A lysine, long and positively charged, projects from a strand of the target, an acylphosphatase from Erysipelotrichaceae bacterium. The surrounding site mixes hydrophobic, polar and acidic side chains, and the binder modelled against it is a nanobody (VHH).

Target sequence: MENNIRYLMIAQGRVQRVGFRNYCRLYALKNNITGSVKNLDNDMVQIEAQGTKENLDKFIKAIKLGNMFIRVDDLSFKKIPLKENEKNFITIY

Starting nanobody: QVQLQESGGGLVQPGGSLRLSCAASGSISSFHFLGWYRQPPGKQREWVATIFISGSTYYADSVKGRFAISRDNAKNTVYLQMNDLKPEDTAVYYCNATRNGRESWGQGTQVTVSS

This is the structural model for those sequences.
């Protein structure tokens, strides 16, 4: 029986204007994560991610790793209530 | 480090309202998560509400629709508006602030709901 967890995460670093939101969507798809990603006005990025503990751990590892252009200096997150019937990982503008 | 001090607790009848305040000794505008927890008599501390730096708010099921968290960055203050209070809301209420994985906790304020 699967137990889903939902996190809200705040990413800081070189995370805006470097493809990070698309990077999050790609790794969310890869790891069966539903949720959303949104640029904030303060150069941070907010991510909501829902899935199994195992898949969330893989997702978090991937987004912390980044690439040549994406540098995550801090990723702070907290568990939040589950969202029912969420099927996709979307960008919120 | 920021210091947090709760106020606004007290004795109230069922169905009543209280507004808790949490005054911070410094700026709260950069804190990723601000929230309220409570510890009922003889029980473990439990989560009540969180407001994120984005302005998003989340609530425990037991208080959803009755409690509202808000923040005033200019006053460095977090609020918890508690409406339609029930005896099971009796607890010490704690303010919490989190930045970069580091938490700050207040000393607590007692809320007692009794007829």
């Amino acid at each position: 029986m699967e137990n889903n967890i939902r996190y809200l995460m705040i990413a800081q670093g070189r995370v805006q204007r470097v493809g990070f939101r698309n990077y999050c969507r790609l790794y969310a798809l890869k790891n069966n994560i539903t949720g959303s990603v949104k640029n904030l006005d303060n150069d941070m990025v907010q991510i909501e991610a829902q899935g199994t503990k195992e898949n969330l751990d893989k997702f978090i590892k991937a987004i912390k790793l980044g690439n040549m252009f994406i540098r995550v200096d801090d990723l702070s997150f907290k568990k939040i209530p589950l969202k029912e019937n969420e099927k996709n990982f979307i960008t919120i503008y | 480090q920021v210091q947090l001090q709760e106020s606004g607790g007290g004795l109230v009848q069922p169905g009543g309202s209280l507004r808790l305040s949490c005054a911070a000794s410094g700026s709260i505008s950069s804190f990723h998560f601000l929230g309220w927890y409570r510890q009922p008599p003889g029980k473990q501390r439990e989560w009540v509400a969180t407001i994120f730096i984005s302005g998003s708010t989340y609530y425990a099921d037991s208080v959803k629709g009755r409690f509202a968290i808000s923040r005033d960055n200019a006053k460095n203050t977090v609020y918890l508006q508690m409406n339609d209070l029930k005896p099971e809301d009796t607890a010490v209420y704690y303010c919490n602030a989190t930045r970069n994985g580091r938490e700050s906790w207040g000393q607590g304020t007692q809320v007692t709901v009794s007829s």

Residues are numbered sequentially along each chain, not by an antibody scheme. That lysine, Lys78, initially meets the binder's Phe33, Tyr37, Thr50 and Phe52. All structures and binding changes here are computed by a model, not measured.

## Position 53

What happens when I53E puts a carboxylate in the binder's CDR2?

Prediction: The mutant is a far poorer predicted binder, so the starting design stays. Ile53 rests against the target's Ile10 and Met44, whereas the glutamate version cannot be placed reliably. A charge is probably costly on this hydrophobic patch.

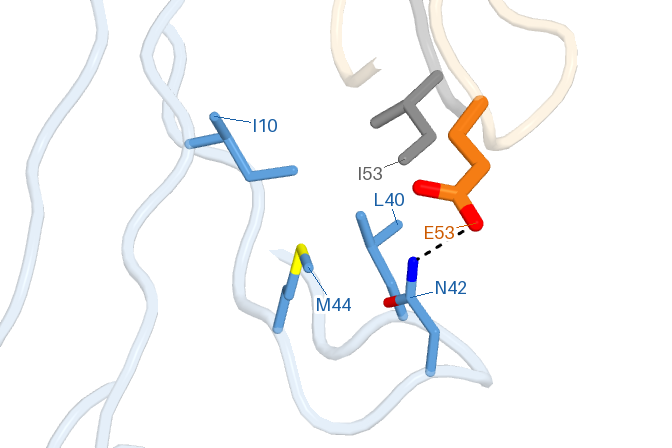
I53E, with the old side chain in gray, the new one in orange, and target residues Ile10, Leu40, Asn42 and Met44 in blue. Here and below, any dashes link polar atoms that lie close in one sampled model; the text counts only contacts that most of the models share.

## Position 52

How does F52A, which removes a CDR2 ring, affect binding?

Prediction: Predicted affinity increases greatly, and this becomes the best design so far. Phe52 lay against the target's Leu8, Lys78 and Ile80, while alanine only grazes Leu8 and Gln46. However, the binder's Phe33 now reaches target Leu8 and Ile10, and its Ser56 hydrogen-bonds to Gln46. The ring may have kept its neighbours from settling onto the strands.

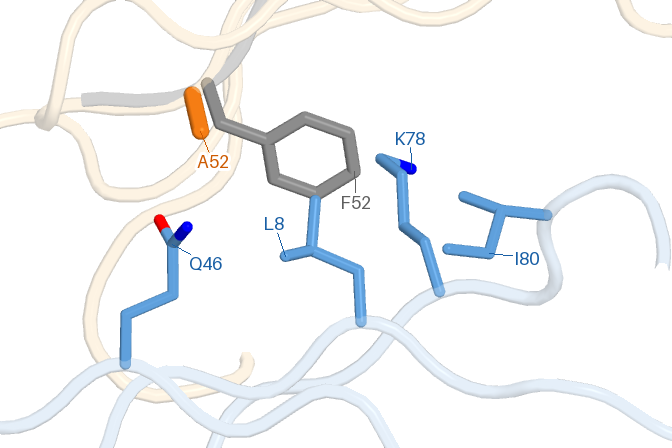
F52A beside target residues Leu8, Gln46, Lys78 and Ile80.

## Positions 32 and 56

What follows from enlarging two side chains with H32Y+S56T?

Prediction: Predicted affinity is about the same, and neither mutation is kept. Like histidine, Tyr32 contacts the target's Ile10, Met44 and Ser76 and hydrogen-bonds to Gln12, but it also leans on Asp74 and bonds to it instead of Ser76. Thr56 loses serine's hydrogen bond to target Gln46. The mutations could be individually neutral or could cancel.

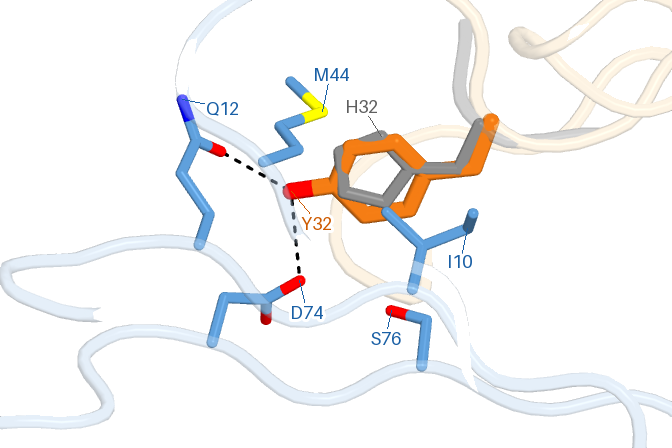
H32Y with target residues Ile10, Gln12, Met44, Asp74 and Ser76.

## Position 58

How does the design fare with Y58L, an aromatic-to-aliphatic swap in CDR2?

Prediction: Predicted affinity decreases sharply, so tyrosine stays. Tyr58 lies across the target's Leu8, Glu48 and Ile80 and hydrogen-bonds to Glu48, while leucine retains only Ile80. The binder's Ser56 also loses its bond to Gln46, though its Asn96 and Thr98 gain bonds to Lys78. Tyrosine's broad ring and polar tip seem suited to this mixed surface.

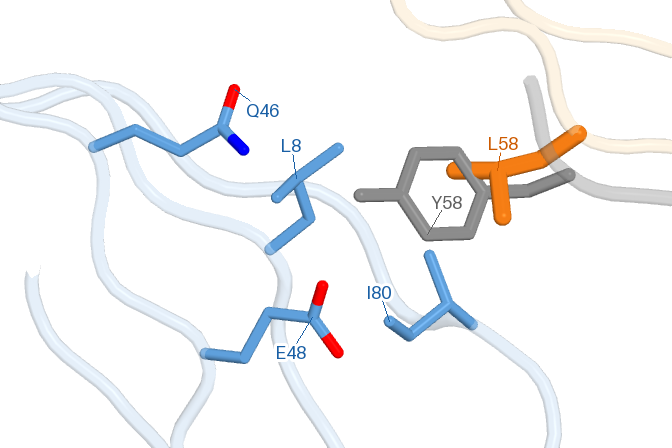
Y58L among target residues Leu8, Gln46, Glu48 and Ile80.

## Position 98

What does T98M, a longer side chain in CDR3, do?

Prediction: Modelled binding hardly changes, and Thr98 is retained. Threonine brushes the target's Lys78, and methionine brushes Ser76 and Phe77 instead, while the binder's Thr50 gains a hydrogen bond to Lys78. Neither residue at 98 engages firmly here, which may explain the tie.

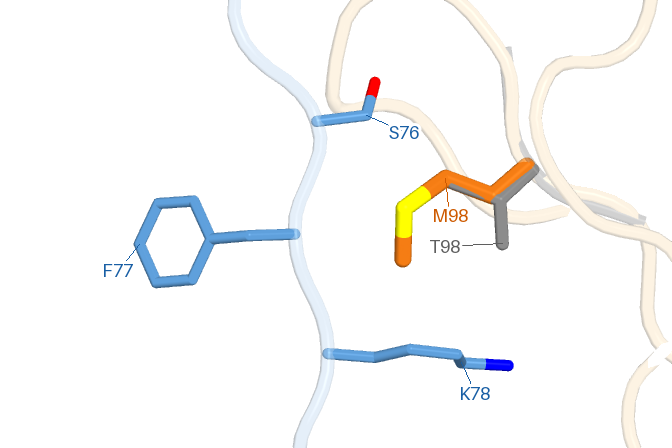
T98M near target residues Ser76, Phe77 and Lys78.

## Position 56

What is the effect of adding a positive charge to CDR2 with S56K?

Prediction: The mutant is a comparable predicted binder and is not adopted. Serine's hydrogen bond to target Gln46 gives way to a salt bridge with Glu48. One polar contact may simply replace another, especially since pairing charges costs them some hydration.

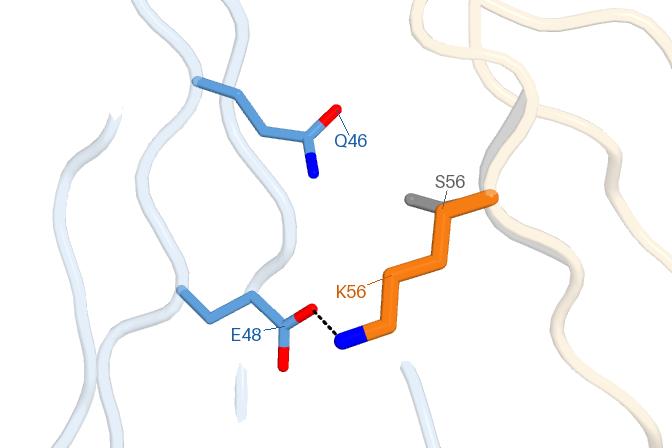
S56K with target residues Gln46 and Glu48.

## Positions 54 and 59

How does the CDR2 pair S54R+Y59I compare with the best design so far?

Prediction: It is a much poorer predicted binder and is dropped. Arg54 keeps serine's contact with target Leu40 and forms a salt bridge with Asp41, but gives up the hydrogen bond to Gln46. Residue 59 only skims target Pro81 in either form. The lost bond or arginine's bulk could matter, but neither mutation can be blamed separately.

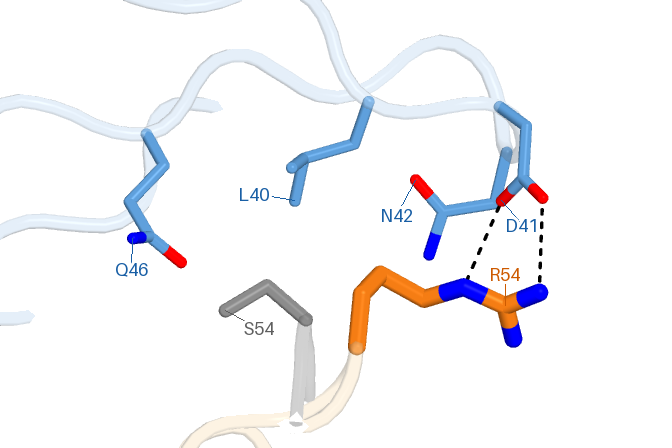
S54R beside target residues Leu40, Asp41, Asn42 and Gln46.

## Positions 100 and 101

What happens when CDR3 receives N100D+G101L?

Prediction: Predicted affinity increases, and both mutations are carried forward. Asn100 rested on the target's Asp74. Asp100 stays there despite the like charge, adding contact with Leu75 and a backbone hydrogen bond to Ser76. Gly101 grazed Ser76, whereas Leu101 has no lasting target partner.

Meanwhile, the binder's Arg99 gains a hydrogen bond to Gln12 and a salt bridge with Asp74, and its His32 leaves Met44. A rearranged loop plausibly outweighs the repulsion, though the credit belongs to the pair.

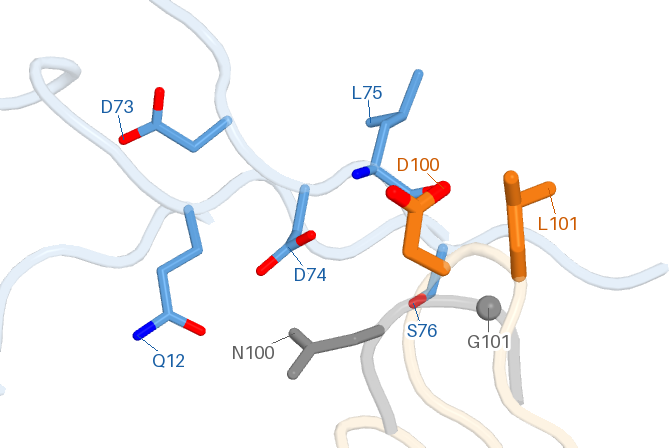
N100D+G101L with target residues Gln12, Asp73, Asp74, Leu75 and Ser76.

## Position 33

How does F33T, a smaller and more polar residue in CDR1, fare?

Prediction: There is a large decrease in predicted affinity, and the mutation is discarded. Phe33 spans the target's Leu8, Met9, Ile10, Ser76, Phe77 and Lys78, while threonine scarcely reaches Leu8 and Lys78. The nanobody shifts, its Thr50 leaving Lys78 and its Arg99 leaving Gln12 and Asp74. Hydrophobic bulk here probably anchors the wider interface.

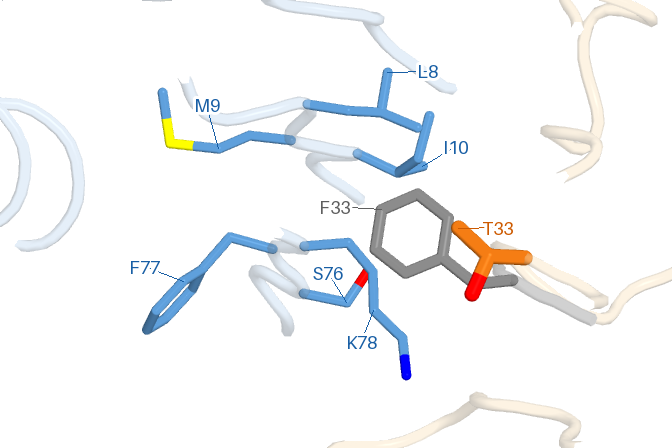
F33T with target residues Leu8, Met9, Ile10, Ser76, Phe77 and Lys78.

## Position 52 again

What comes of placing a phenol ring in CDR2 with A52Y?

Prediction: This makes a far poorer predicted binder, so alanine remains. Ala52 sits lightly by the target's Leu8 and Gln46, and with tyrosine no dependable arrangement of the complex emerges. Together with F52A, this suggests too little room for a ring to fit comfortably.

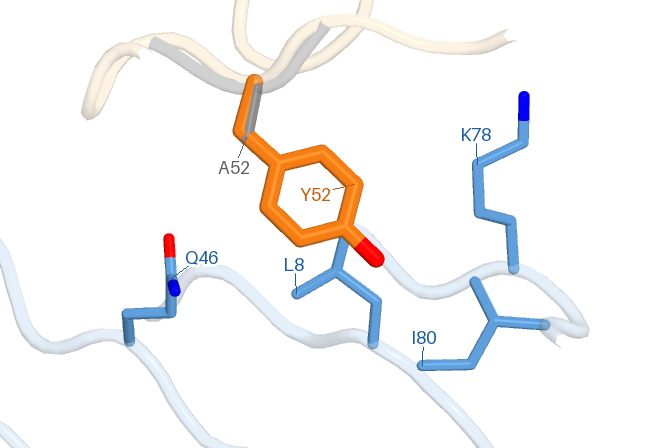
A52Y laid onto the earlier design's pose, with target residues Leu8, Gln46, Lys78 and Ile80.

## Position 53 again

Does trimming one carbon with I53V change binding?

Prediction: Predicted affinity holds roughly steady, and Ile53 stays. Valine covers the same target residues, Ile10 and Met44. Considered alongside I53E, hydrophobic character appears to matter more than exact length.

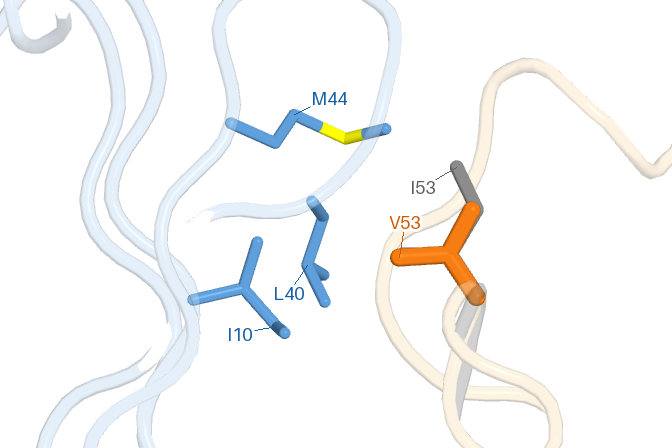
I53V near target residues Ile10, Leu40 and Met44.

## Position 102

What does reversing a CDR3 charge with R102E do?

Prediction: Predicted affinity decreases, so arginine is kept. Arg102 only just reaches the target's Asp74, and glutamate makes no consistent contact. The binder's Arg99 loses Gln12 and Asp74, and its Phe33 loses Met9, although its His32 regains Met44. Extra negative charge near Asp74 may unsettle the loop.

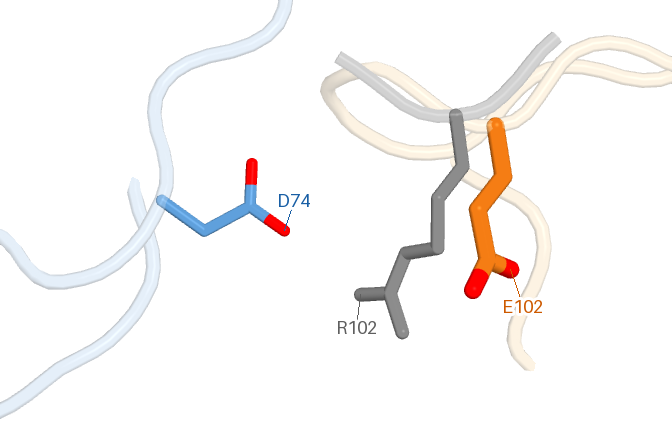
R102E and target residue Asp74.

## Position 99

How does the design respond to R99N, a short neutral amide in CDR3?

Prediction: The mutant is a poorer predicted binder and is set aside. Arginine's hydrogen bond to target Gln12 and salt bridge with Asp74 are replaced by a faint touch on Ser76. Again the binder's His32 regains Met44 and its Phe33 loses Met9. Asparagine may be too short to engage Asp74.

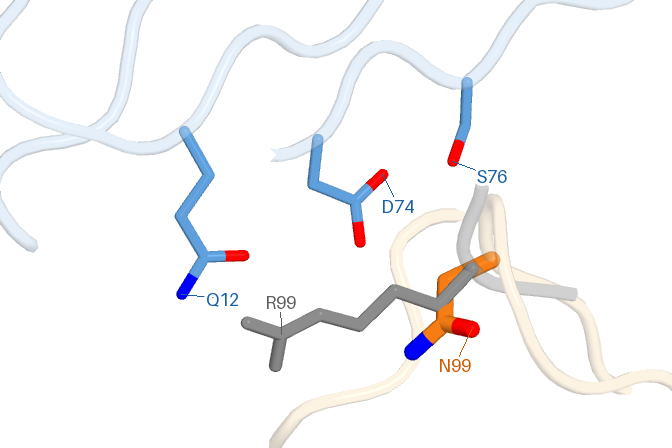
R99N with target residues Gln12, Asp74 and Ser76.

## Position 99 again

What about an imidazole ring at the same position, with R99H?

Prediction: Computed binding is essentially unchanged, and Arg99 remains. Histidine lacks the salt bridge and the bond to target Gln12, but it lies against Asp74 and hydrogen-bonds to it. Engaging that aspartate seems to be what counts, even without a salt bridge.

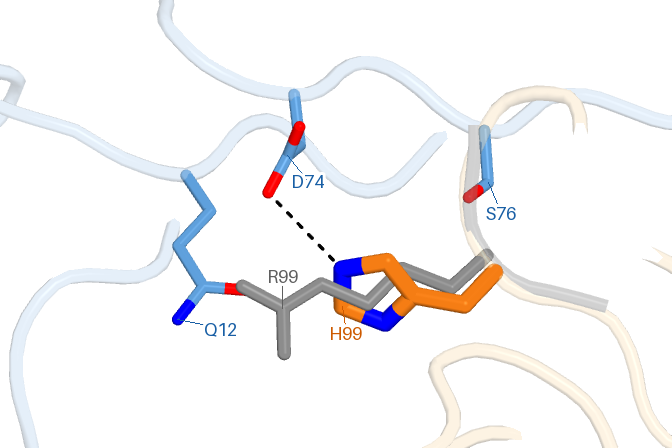
R99H beside target residues Gln12, Asp74 and Ser76.

## Position 33 again

What results when F33I replaces the CDR1 ring with a branched hydrocarbon?

Prediction: The mutant is a better predicted binder and becomes the best design so far. Isoleucine keeps the target's Leu8, Ser76, Phe77 and Lys78 while releasing Met9 and Ile10. The binder's Ala52 settles onto Leu8, and its Thr98 now rests on and hydrogen-bonds to Lys78, which its Tyr37 and Thr50 leave. Unlike threonine, isoleucine apparently preserves the hydrophobic anchor, and it may allow a closer fit than phenylalanine.

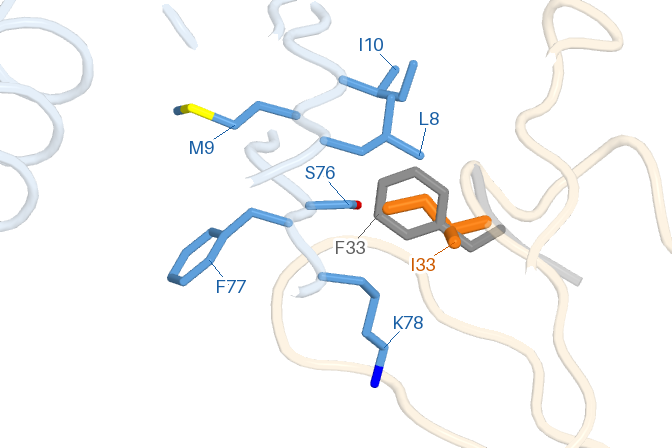
F33I among target residues Leu8, Met9, Ile10, Ser76, Phe77 and Lys78.

## Position 58 again

How does Y58R, which brings a positive charge to CDR2, turn out?

Prediction: Predicted affinity decreases greatly, and Tyr58 is retained. Arginine forms a salt bridge with target Glu48 and still meets Ile80, but lacks tyrosine's packing against Leu8 and Glu48. The binder's Ile33 loses Leu8 too. A charge pair seems unable to replace the ring's coverage, which leucine also lacked.

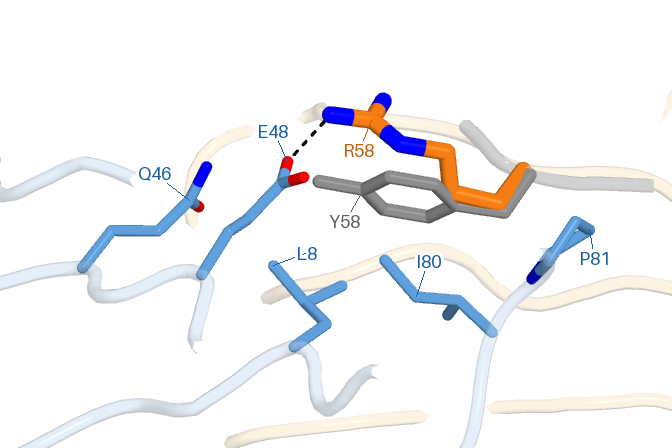
Y58R with target residues Leu8, Gln46, Glu48, Ile80 and Pro81.

## What this target wants

The best design overall carries F33I+F52A+N100D+G101L and is a far better predicted binder than the starting nanobody.

Final sequence: QVQLQESGGGLVQPGGSLRLSCAASGSISSFHILGWYRQPPGKQREWVATIAISGSTYYADSVKGRFAISRDNAKNTVYLQMNDLKPEDTAVYYCNATRDLRESWGQGTQVTVSS

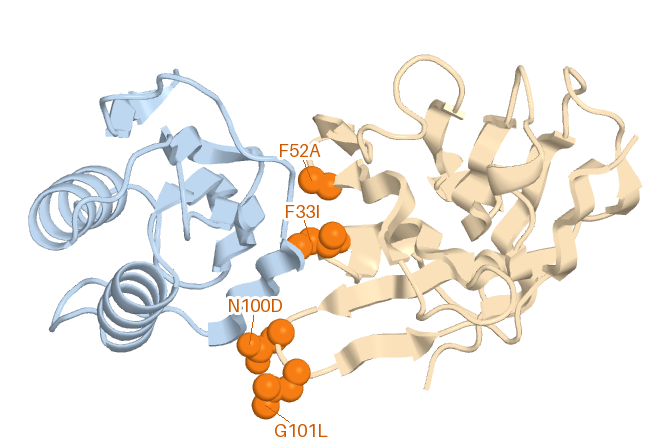
The whole final complex, with the target pale blue, the binder pale orange and side chains that differ from the start as orange spheres.

The predictions favor a close hydrophobic fit around the target's Leu8 and the strand bearing Lys78. Binder position 33 does best with isoleucine, ahead of phenylalanine, and position 52 with a small alanine. Position 58 favors tyrosine, which covers target Leu8 and Ile80 while bonding to Glu48. At 53, either isoleucine or valine suits the target's Ile10 and Met44.

Around this core, the predictions favor arginine or histidine at binder position 99 to engage target Asp74, with Asp100 and Leu101 supported only as a pair. In the final model, the binder's His32 bonds to Gln12 and Ser76, its Ser54 and Ser56 bond to Gln46, and its Thr98 and Glu103 hold Lys78. Binder positions 32, 56 and 98 tolerate the alternatives tried.

On the binder, the predictions argue against a ring at 52, an acid at 53 or 102, threonine at 33, asparagine at 99, leucine or arginine at 58, and the combination S54R+Y59I. A new salt bridge alone is no assurance of higher predicted affinity, particularly when it comes at the expense of packing.